# Reading a nanobody interface, one mutation at a time

The target is methylated-DNA–[protein]-cysteine S-methyltransferase from Verrucomicrobiota, in a form that may be one domain of the full protein.

Target sequence: MLCYDTYVLGNLTCTYVFTDVGLVSFEPEAKATKWRPSADWRRRLDDHFSGKSKLTDFDMAGTAFQKTVWRAIADIPRGETRTYTELAQIVGKPKAARAVASACAQNPLLFVIPCHRVVAKHGLGGYKYGTALKQQLLEQELC

Starting nanobody, with residues numbered sequentially along the chain shown: EVQLVESGGGVVQPGGSLRLSCVASRIDFSIYFMAWYRQTPGNQRDWLATISLTGVSAYADSVKGRFTVSRDNAKNTVYLQMNSLRPEDTALYYCRDRSRGYWGQGTLVTVSS

Folding the sequences together gives this model.
């Protein structure tokens, strides 16, 4: 059964979808969906974004490689970064940095899977929702 | 992998200034977050300041207005300018690659007459 709710992060109203297995999507837009409204995940998200606990229950659609990359990104602590090349090494595919970057761009769980923490060797790199937002997210993690 | 070497520590009188340096080497990438910490005997390392690759910085309340972090990306070097030093600033000062969690060896700052 698919459920949804909205979640406010700073000035953004986000929409997320979940099942009894875990989070399916997390997007930076306020929108109604045809799924069942449910507030059951609100406290878990509060605990995740405040740092009190870490979400691991994900119900993501993707290839095995994409899921491996997304779970490795989920392990990057707040205030840390990895390069695309480093992440490729972490997932056991050291020559696959471009495929890692493609997987980052396909992240279904924005903010929850912190792909803003994956950067290029000598700069910020790209971001699905624009480099200005990526930079703002990283700057919030300075403390 | 990454090697961080701090320098610039020494003995200074209260009210004085010091500038610490930290050179990062053995890398072919830019370190996105660099930070300074300090440690007194018997205590945990205290965070002081962080600077991003683009020069945005944040400070602990205990050093705001007195300490300034900066960096020279061409030299892979981060600096800590310490002004209006007090005896309680006496500590071992560490540079950290906060992005990956690596530490330098530290440089000793003593504020005493």
């Amino acid at each position: 059964m698919l459920c949804y709710d909205t979640y406010v992060l700073g000035n953004l109203t986000c929409t997320y979808v979940f099942t009894d297995v875990g989070l399916v999507s997390f997007e930076p837009e306020a929108k109604a969906t045809k799924w069942r409204p449910s507030a059951d995940w609100r406290r878990r998200l509060d605990d995740h974004f405040s740092g009190k606990s870490k979400l691991t229950d994900f119900d993501m659609a993707g290839t095995a490689f994409q899921k491996t990359v997304w779970r490795a990104i989920a392990d990057i602590p707040r205030g840390e970064t990895r390069t695309y090349t480093e992440l490729a090494q972490i997932v056991g595919k050291p020559k696959a940095a471009r495929a890692v970057a493609s997987a980052c761009a396909q992240n279904p769980l924005l903010f929850v899977i912190p792909c803003h923490r994956v950067v290029a060797k000598h700069g910020l790199g790209g971001y699905k929702y624009g480099t200005a937002l990526k930079q703002q997210l990283l700057e919030q993690e300075l403390c | 992998e990454v090697q961080l070497v701090e320098s610039g520590g020494g003995v200074v009188q209260p009210g004085g200034s010091l500038r610490l340096s930290c050179v990062a080497s053995r890398i072919d990438f830019s370190i996105y977050f660099m930070a300074w910490y300090r440690q007194t005997p018997g205590n945990q390392r205290d965070w002081l300041a962080t600077i991003s690759l683009t020069g945005v910085s944040a400070y602990a309340d205990s050093v705001k207005g007195r300490f300034t972090v900066s960096r020279d990306n061409a030299k892979n070097t981060v600096y800590l300018q310490m002004n209006s030093l007090r005896p309680e600033d006496t500590a071992l000062y560490y540079c950290r690659d906060r992005s990956r969690g690596y530490w330098g060896q530290g440089t000793l700052v003593t504020v005493s007459s």

Every structure and every effect described here is computed by a prediction model, not measured, and real binding may differ.

## CDR3 and its neighbours

Problem: The starting design is the current lead. Arg98 sits in CDR3, the third binding loop. What does p.Arg98Phe do?

Solution: Predicted affinity falls a long way, so the starting design remains the current lead. Arg98 uses its side chain to hydrogen-bond to the backbone of the target's Leu142, in a loop. The model finds no reliable placement for the Phe98 variant, so its new contacts are unknown. A likely reason is that phenylalanine, which is nonpolar, cannot replace that hydrogen bond.

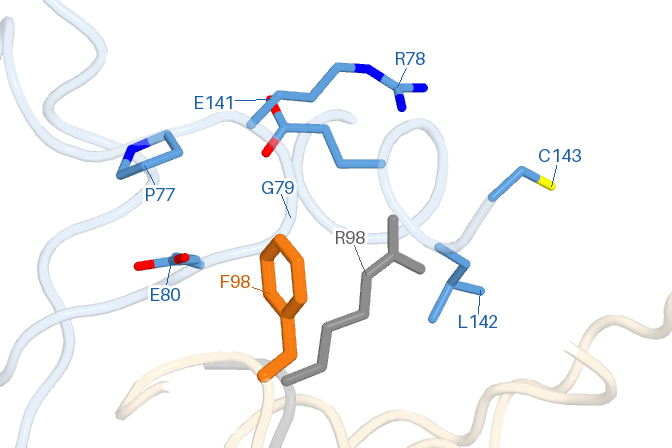
The p.Arg98Phe mutation laid onto the earlier design's pose, near target residues Gly79, Glu141, Leu142 and Cys143, with the old side chain gray, the new one orange and the target's residues blue. Each close-up shows one of several predicted models, with close polar atoms joined by dashes; some don't hold up in repeat predictions, and the text doesn't count them.

Problem: Three mutations now enter the current lead together: p.Phe33Leu in CDR1, p.Thr54Lys in CDR2 and p.Ser99Ala in CDR3. Does the combination help?

Solution: It is expected to hurt, and by a large margin; the lead stays unchanged. Phe33 packs against the target's Gly79, Thr81, Leu138 and Leu142, while Thr54 only grazes Gln135 and Glu139. Ser99 hydrogen-bonds to Thr81 through both backbone and side chain, and its backbone also reaches Arg82. The variant has no dependable pose. Alanine lacks the hydroxyl that serine offers Thr81, which may contribute, but the three changes cannot be separated.

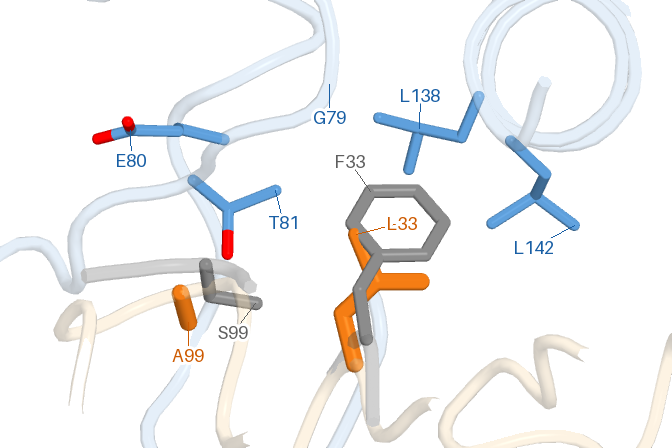
The p.Phe33Leu and p.Ser99Ala mutations, near target residues Gly79, Glu80, Thr81, Leu138 and Leu142.

Problem: What if the current lead takes p.Leu53Val in CDR2 with p.Arg98Ser and p.Arg100Tyr in CDR3?

Solution: The triple variant comes out far behind in the prediction, and the lead holds. Leu53 packs on the target's Gly123, Arg98 bonds to the backbone of Leu142, and Arg100 forms a salt bridge with Glu86, on a helix. None of the replacements can be placed with confidence. Tyrosine carries no positive charge to pair with Glu86, a plausible part of the loss, though the blame may be shared.

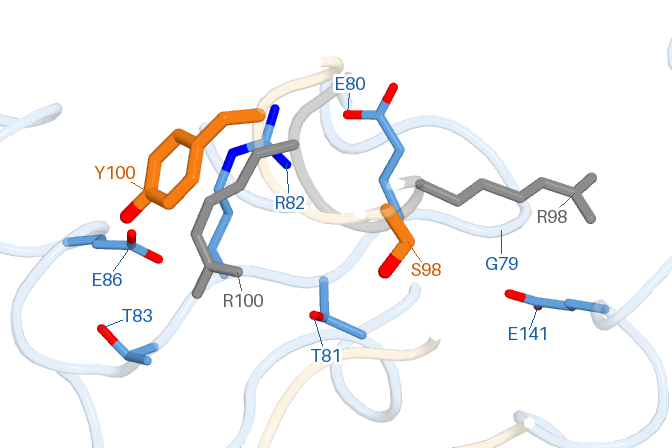
The p.Arg98Ser and p.Arg100Tyr mutations laid onto the earlier design's pose, near target residues Gly79, Thr81, Glu86 and Glu141.

Problem: Next come p.Asp28Phe and p.Tyr32Val in CDR1, with p.Ser99Arg in CDR3. How does the current lead respond?

Solution: A large predicted loss follows, so nothing is carried forward. Asp28 has a salt bridge with the target's Lys121 and a backbone hydrogen bond to His122. Tyr32 packs on Thr81, Leu124 and Leu138, and Ser99 holds Thr81 and Arg82. The model gives no trustworthy pose for the variant. Valine is much smaller than tyrosine and probably covers less of the target, but this step cannot say which mutation matters most.

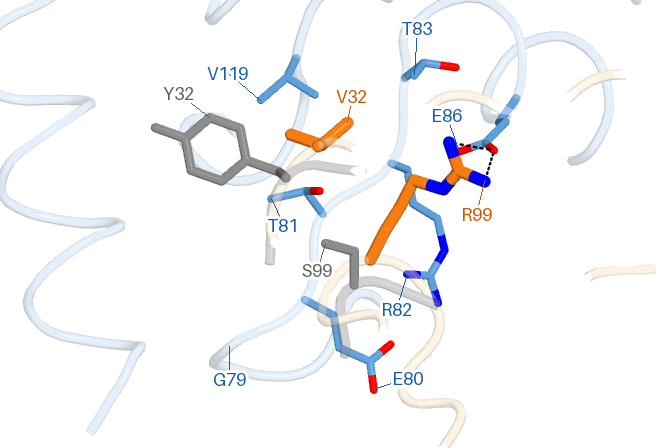
The p.Ser99Arg and p.Tyr32Val mutations, near target residues Glu80, Thr81, Arg82 and Val119.

## CDR1 and CDR2 around Lys121 and Leu142

Problem: The current lead is still the starting design. It now receives p.Asp28Thr in CDR1, plus p.Ser52Ala and p.Ala58Lys in CDR2. What changes?

Solution: Predicted affinity rises by a wide margin, and all three mutations join the current lead. Thr28 gives up the salt bridge and keeps only light contact with the target's Lys121 and His122. Ala52 still grazes Leu142, as Ser52 did. Lys58 packs on Leu142 and Cys143, where Ala58 made only slight contact. Elsewhere, Tyr32 gains Val119 and Ser99 packs on Thr81, while Val56 loses Leu142. The longer side chain at position 58 may help, but the gain belongs to the set.

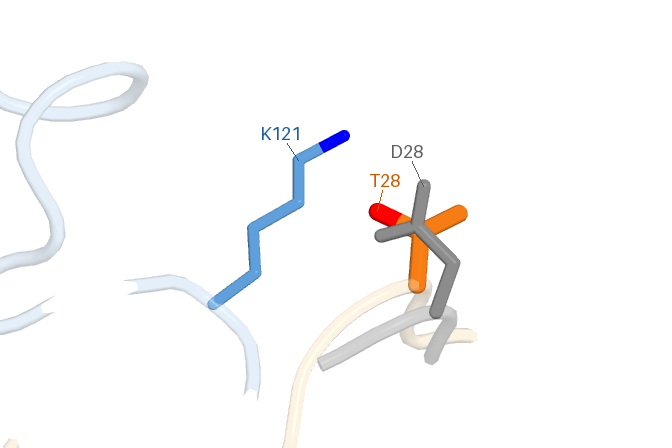
The p.Asp28Thr mutation, near target residue Lys121.

Problem: Starting from that new lead, what does p.Leu53Lys do on its own in CDR2?

Solution: This mutation is expected to hurt badly, and Leu53 stays. Leu53 packs on the target's Gly123, in a loop that also holds Lys121. The lysine variant has no pose the model trusts. One plausible reason is charge: lysine brings a positive group close to the target's own Lys121.

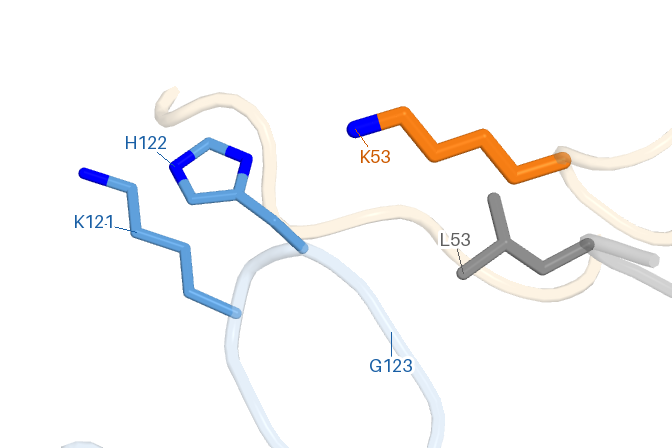
The p.Leu53Lys mutation, near target residues Lys121, His122 and Gly123.

Problem: Can the current lead accept p.Phe29Tyr in CDR1, p.Lys58Val in CDR2 and p.Arg98Lys in CDR3 together?

Solution: Predicted affinity is far lower, and the lead is kept. Here the new contacts are visible. Tyr29 keeps the target's Lys121 but loses Thr83, and Val58 keeps Leu142 but loses Cys143. In this lead Arg98 hydrogen-bonds to the backbones of Glu141, Leu142 and Cys143, despite lying near the like-charged Arg78; Lys98 retains only the bond to Leu142. Lysine has fewer hydrogen-bonding groups than arginine, which may explain that thinning, but the total loss cannot be divided among the three.

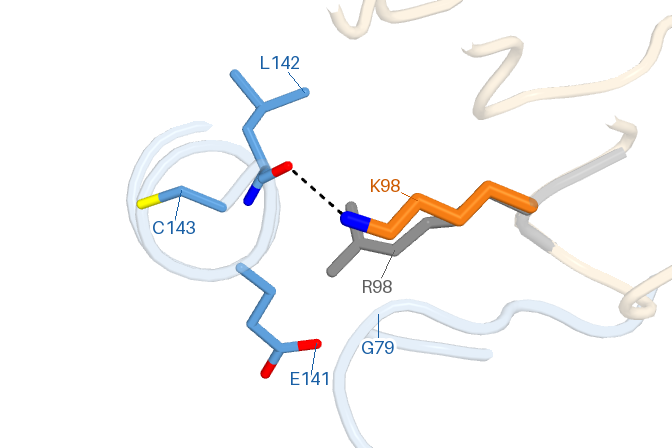
The p.Arg98Lys mutation, near target residues Gly79, Glu141, Leu142 and Cys143.

Problem: p.Phe29Tyr returns to the current lead, this time with p.Thr50Ile in CDR2 and p.Arg100Met in CDR3. What is the effect?

Solution: The variant falls far behind in the prediction, leaving the lead as it was. Phe29 packs on the target's Thr83 and Lys121. Thr50 packs on Leu142 and hydrogen-bonds to its backbone, and Arg100 pairs with Glu86. No firm pose emerges for the replacements. Methionine is uncharged and cannot form a salt bridge with Glu86, a likely contributor among three entangled changes.

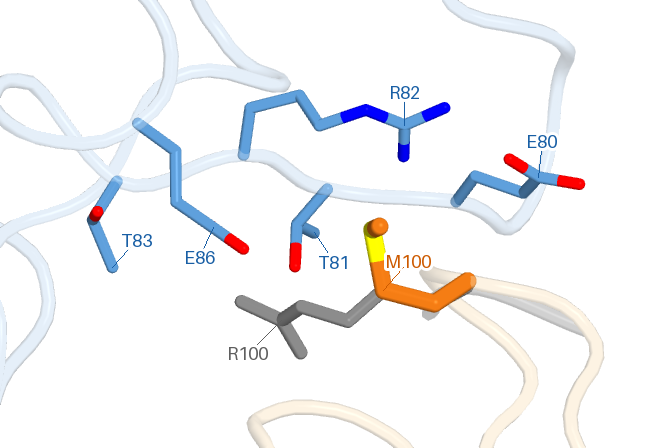
The p.Arg100Met mutation laid onto the earlier design's pose, near target residues Glu80, Thr81, Arg82 and Glu86.

Problem: Thr50 sits in CDR2 over the target's Leu142. Would the much larger side chain of p.Thr50Trp serve the current lead better?

Solution: There is a clear predicted loss, though not one of the largest, and Thr50 remains. Trp50 packs on both Glu139 and Leu142, but the hydrogen bond to Leu142's backbone is gone and the whole pose shifts. Phe29 leaves Thr83 and Lys121 for Thr85 and Gln89, and Ser30 swaps its backbone-to-backbone bond with Lys121 for one from its side chain. Tryptophan's bulk probably forces this rearrangement, so more packing at one position does not make a better interface.

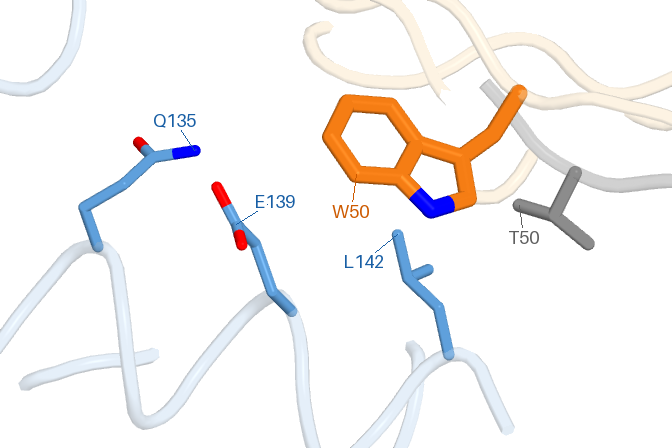
The p.Thr50Trp mutation, near target residues Gln135, Glu139 and Leu142.

Problem: Ser57, also in CDR2, lies at the edge of the interface. Does p.Ser57Asp matter to the current lead?

Solution: It does: predicted affinity drops sharply, and the mutation is not kept. Ser57 touches the target's Leu142 only lightly, and Asp57 makes no lasting contact at all. So small a change in contacts does not explain so large an effect, and the cause stays open.

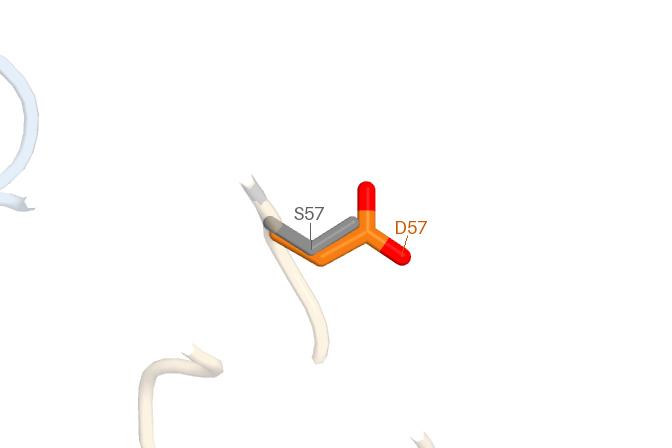
The p.Ser57Asp mutation, with no target residue close enough to be drawn.

## Arg100 and Ser30

Problem: p.Arg100Lys preserves the positive charge in CDR3. Is that enough for the current lead?

Solution: No, a large predicted loss results, and Arg100 stays. Arg100 forms a salt bridge with the target's Glu86, yet the lysine variant has no settled pose. Charge alone therefore seems insufficient; arginine's larger, flatter head group may suit this spot better.

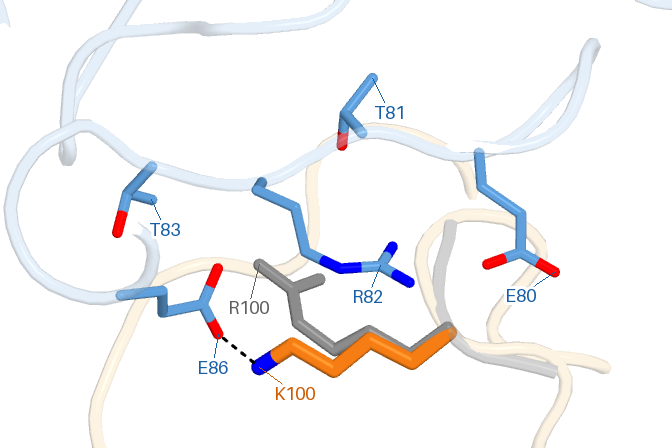
The p.Arg100Lys mutation, near target residues Glu80, Arg82, Thr83 and Glu86.

Problem: In CDR1, p.Ser30Thr adds one methyl group and keeps the hydroxyl. What does this do to the current lead?

Solution: The mutation is expected to help, by a plain margin, and Thr30 enters the current lead. Its own contacts do not change: a backbone-to-backbone hydrogen bond with the target's Lys121 and a side-chain bond to His122. The differences lie in CDR3. Arg98 gains a bond to Gly79's backbone and packing on Leu142, loses its bond to Cys143's backbone, and no longer sits close to Arg78. Ser99 now packs on Glu80 but loses its backbone-to-backbone bond with Thr81. Relief of the repulsion between the two arginines may contribute, though how position 30 would cause it is unclear.

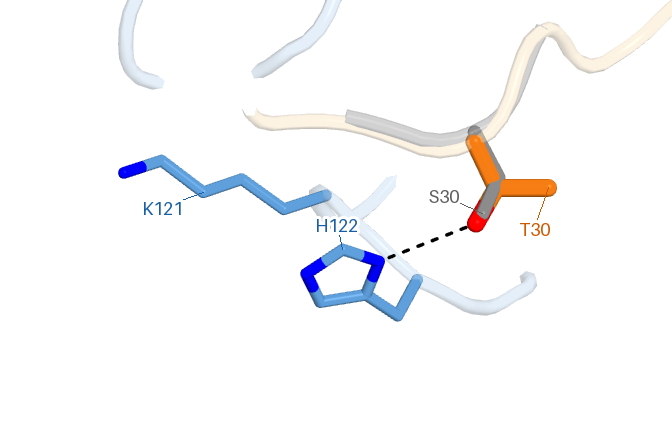
The p.Ser30Thr mutation, near target residues Lys121 and His122.

## Ser99 and its surroundings

Problem: The current lead, now with Thr30, takes p.Thr50Met in CDR2 together with p.Arg98Tyr and p.Ser99Asn in CDR3. Does it improve?

Solution: Predicted affinity is much lower, and the lead stands. Thr50 packs on the target's Leu142. Arg98 bonds to the backbones of Gly79, Glu141 and Leu142, while Ser99 packs on Glu80 and bonds to Thr81's backbone. The variant's pose is too uncertain to read. Tyrosine is unlikely to match arginine's several hydrogen bonds, but the other two mutations may also be at fault.

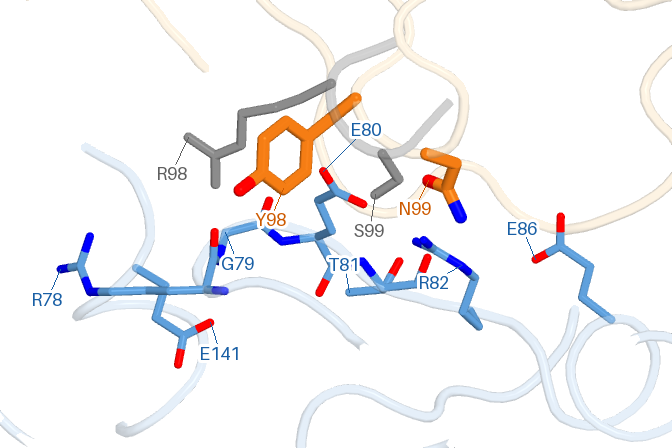
The p.Arg98Tyr and p.Ser99Asn mutations laid onto the earlier design's pose, near target residues Arg78, Gly79, Glu80 and Glu141.

Problem: What happens when p.Ser99Gly alone strips the side chain from position 99 of the current lead?

Solution: The variant comes out far behind in the prediction, so Ser99 is retained. Its side chain packs on the target's Glu80 and hydrogen-bonds to Thr81's backbone. Glycine has no side chain to do either, which probably matters here, and the model cannot place the variant firmly.

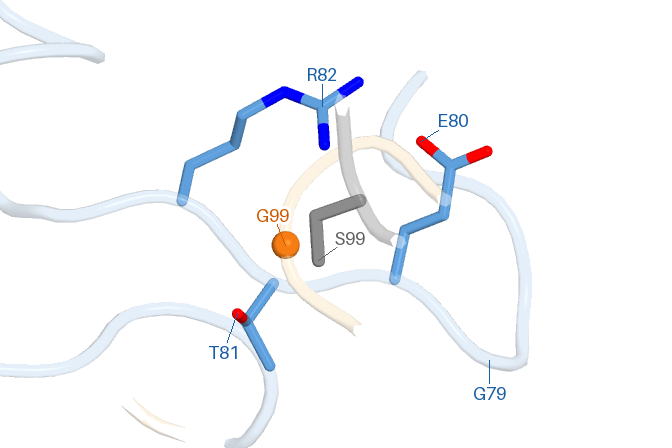
The p.Ser99Gly mutation, near target residues Gly79, Glu80, Thr81 and Arg82.

Problem: Now the current lead goes the other way in size, with p.Ile51Phe and p.Thr54Leu in CDR2 and p.Ser99Tyr in CDR3. Is larger better?

Solution: The trio is expected to hurt severely, and none of it is adopted. Ile51 and Thr54 touch the target's Leu142 and Gln135 only lightly, whereas Ser99 has its contacts with Glu80 and Thr81. The variant has no clear pose. Tyrosine may be too large for the space serine fills, but its share of the loss is not isolated.

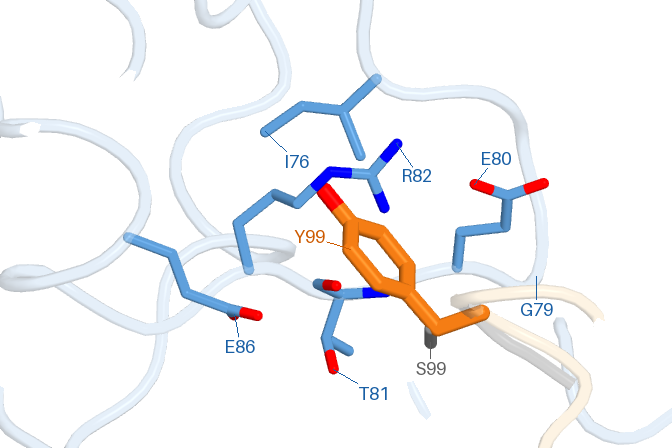
The p.Ser99Tyr mutation laid onto the earlier design's pose, near target residues Ile76, Glu80, Thr81 and Arg82.

The best design overall is therefore the lead carrying p.Asp28Thr, p.Ser30Thr, p.Ser52Ala and p.Ala58Lys, with predicted affinity far above that of the starting nanobody.

Final sequence: EVQLVESGGGVVQPGGSLRLSCVASRITFTIYFMAWYRQTPGNQRDWLATIALTGVSKYADSVKGRFTVSRDNAKNTVYLQMNSLRPEDTALYYCRDRSRGYWGQGTLVTVSS

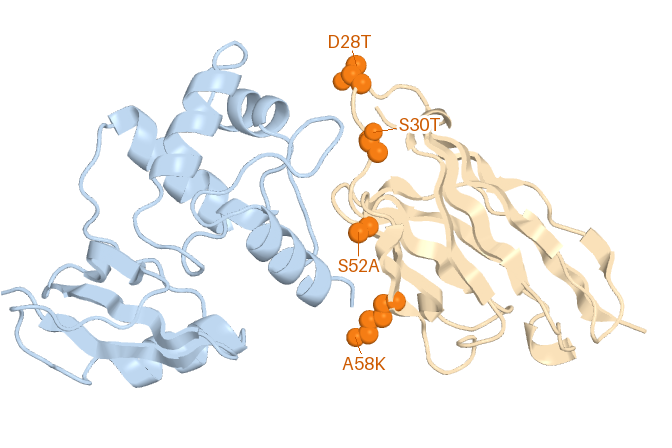
The whole final complex, with the target pale blue, the binder pale orange and the side chains that differ from the start shown as orange spheres.

## What this target wants from a binder

The predictions favor arginine at positions 98 and 100. Arg98 reaches the backbones of Gly79, Glu141 and Leu142, and Arg100 pairs with Glu86. Phenylalanine at 98 and lysine at 100 each fail alone; the other replacements fail only in company. Between them, Ser99 suits a small side chain with a hydroxyl. Removing it with glycine is costly by itself, and alanine, arginine, asparagine and tyrosine all appear in losing sets.

In CDR1, threonine at 30 is the one gain credited to a single mutation. The aromatic residues Phe29, Tyr32 and Phe33 cover much of the target's surface, and changes there appear only in losing combinations, so keeping them is prudent rather than proven.

In CDR2, the predictions favor a nonpolar Leu53 against Gly123 and disfavor lysine there. They favor a modest Thr50 over Leu142 and disfavor bulky tryptophan. Aspartate at 57 is best avoided, even without a clear reason. Lysine at 58 looks useful beside Leu142 and Cys143, but it arrives with the changes at 28 and 52, so its own share remains unknown.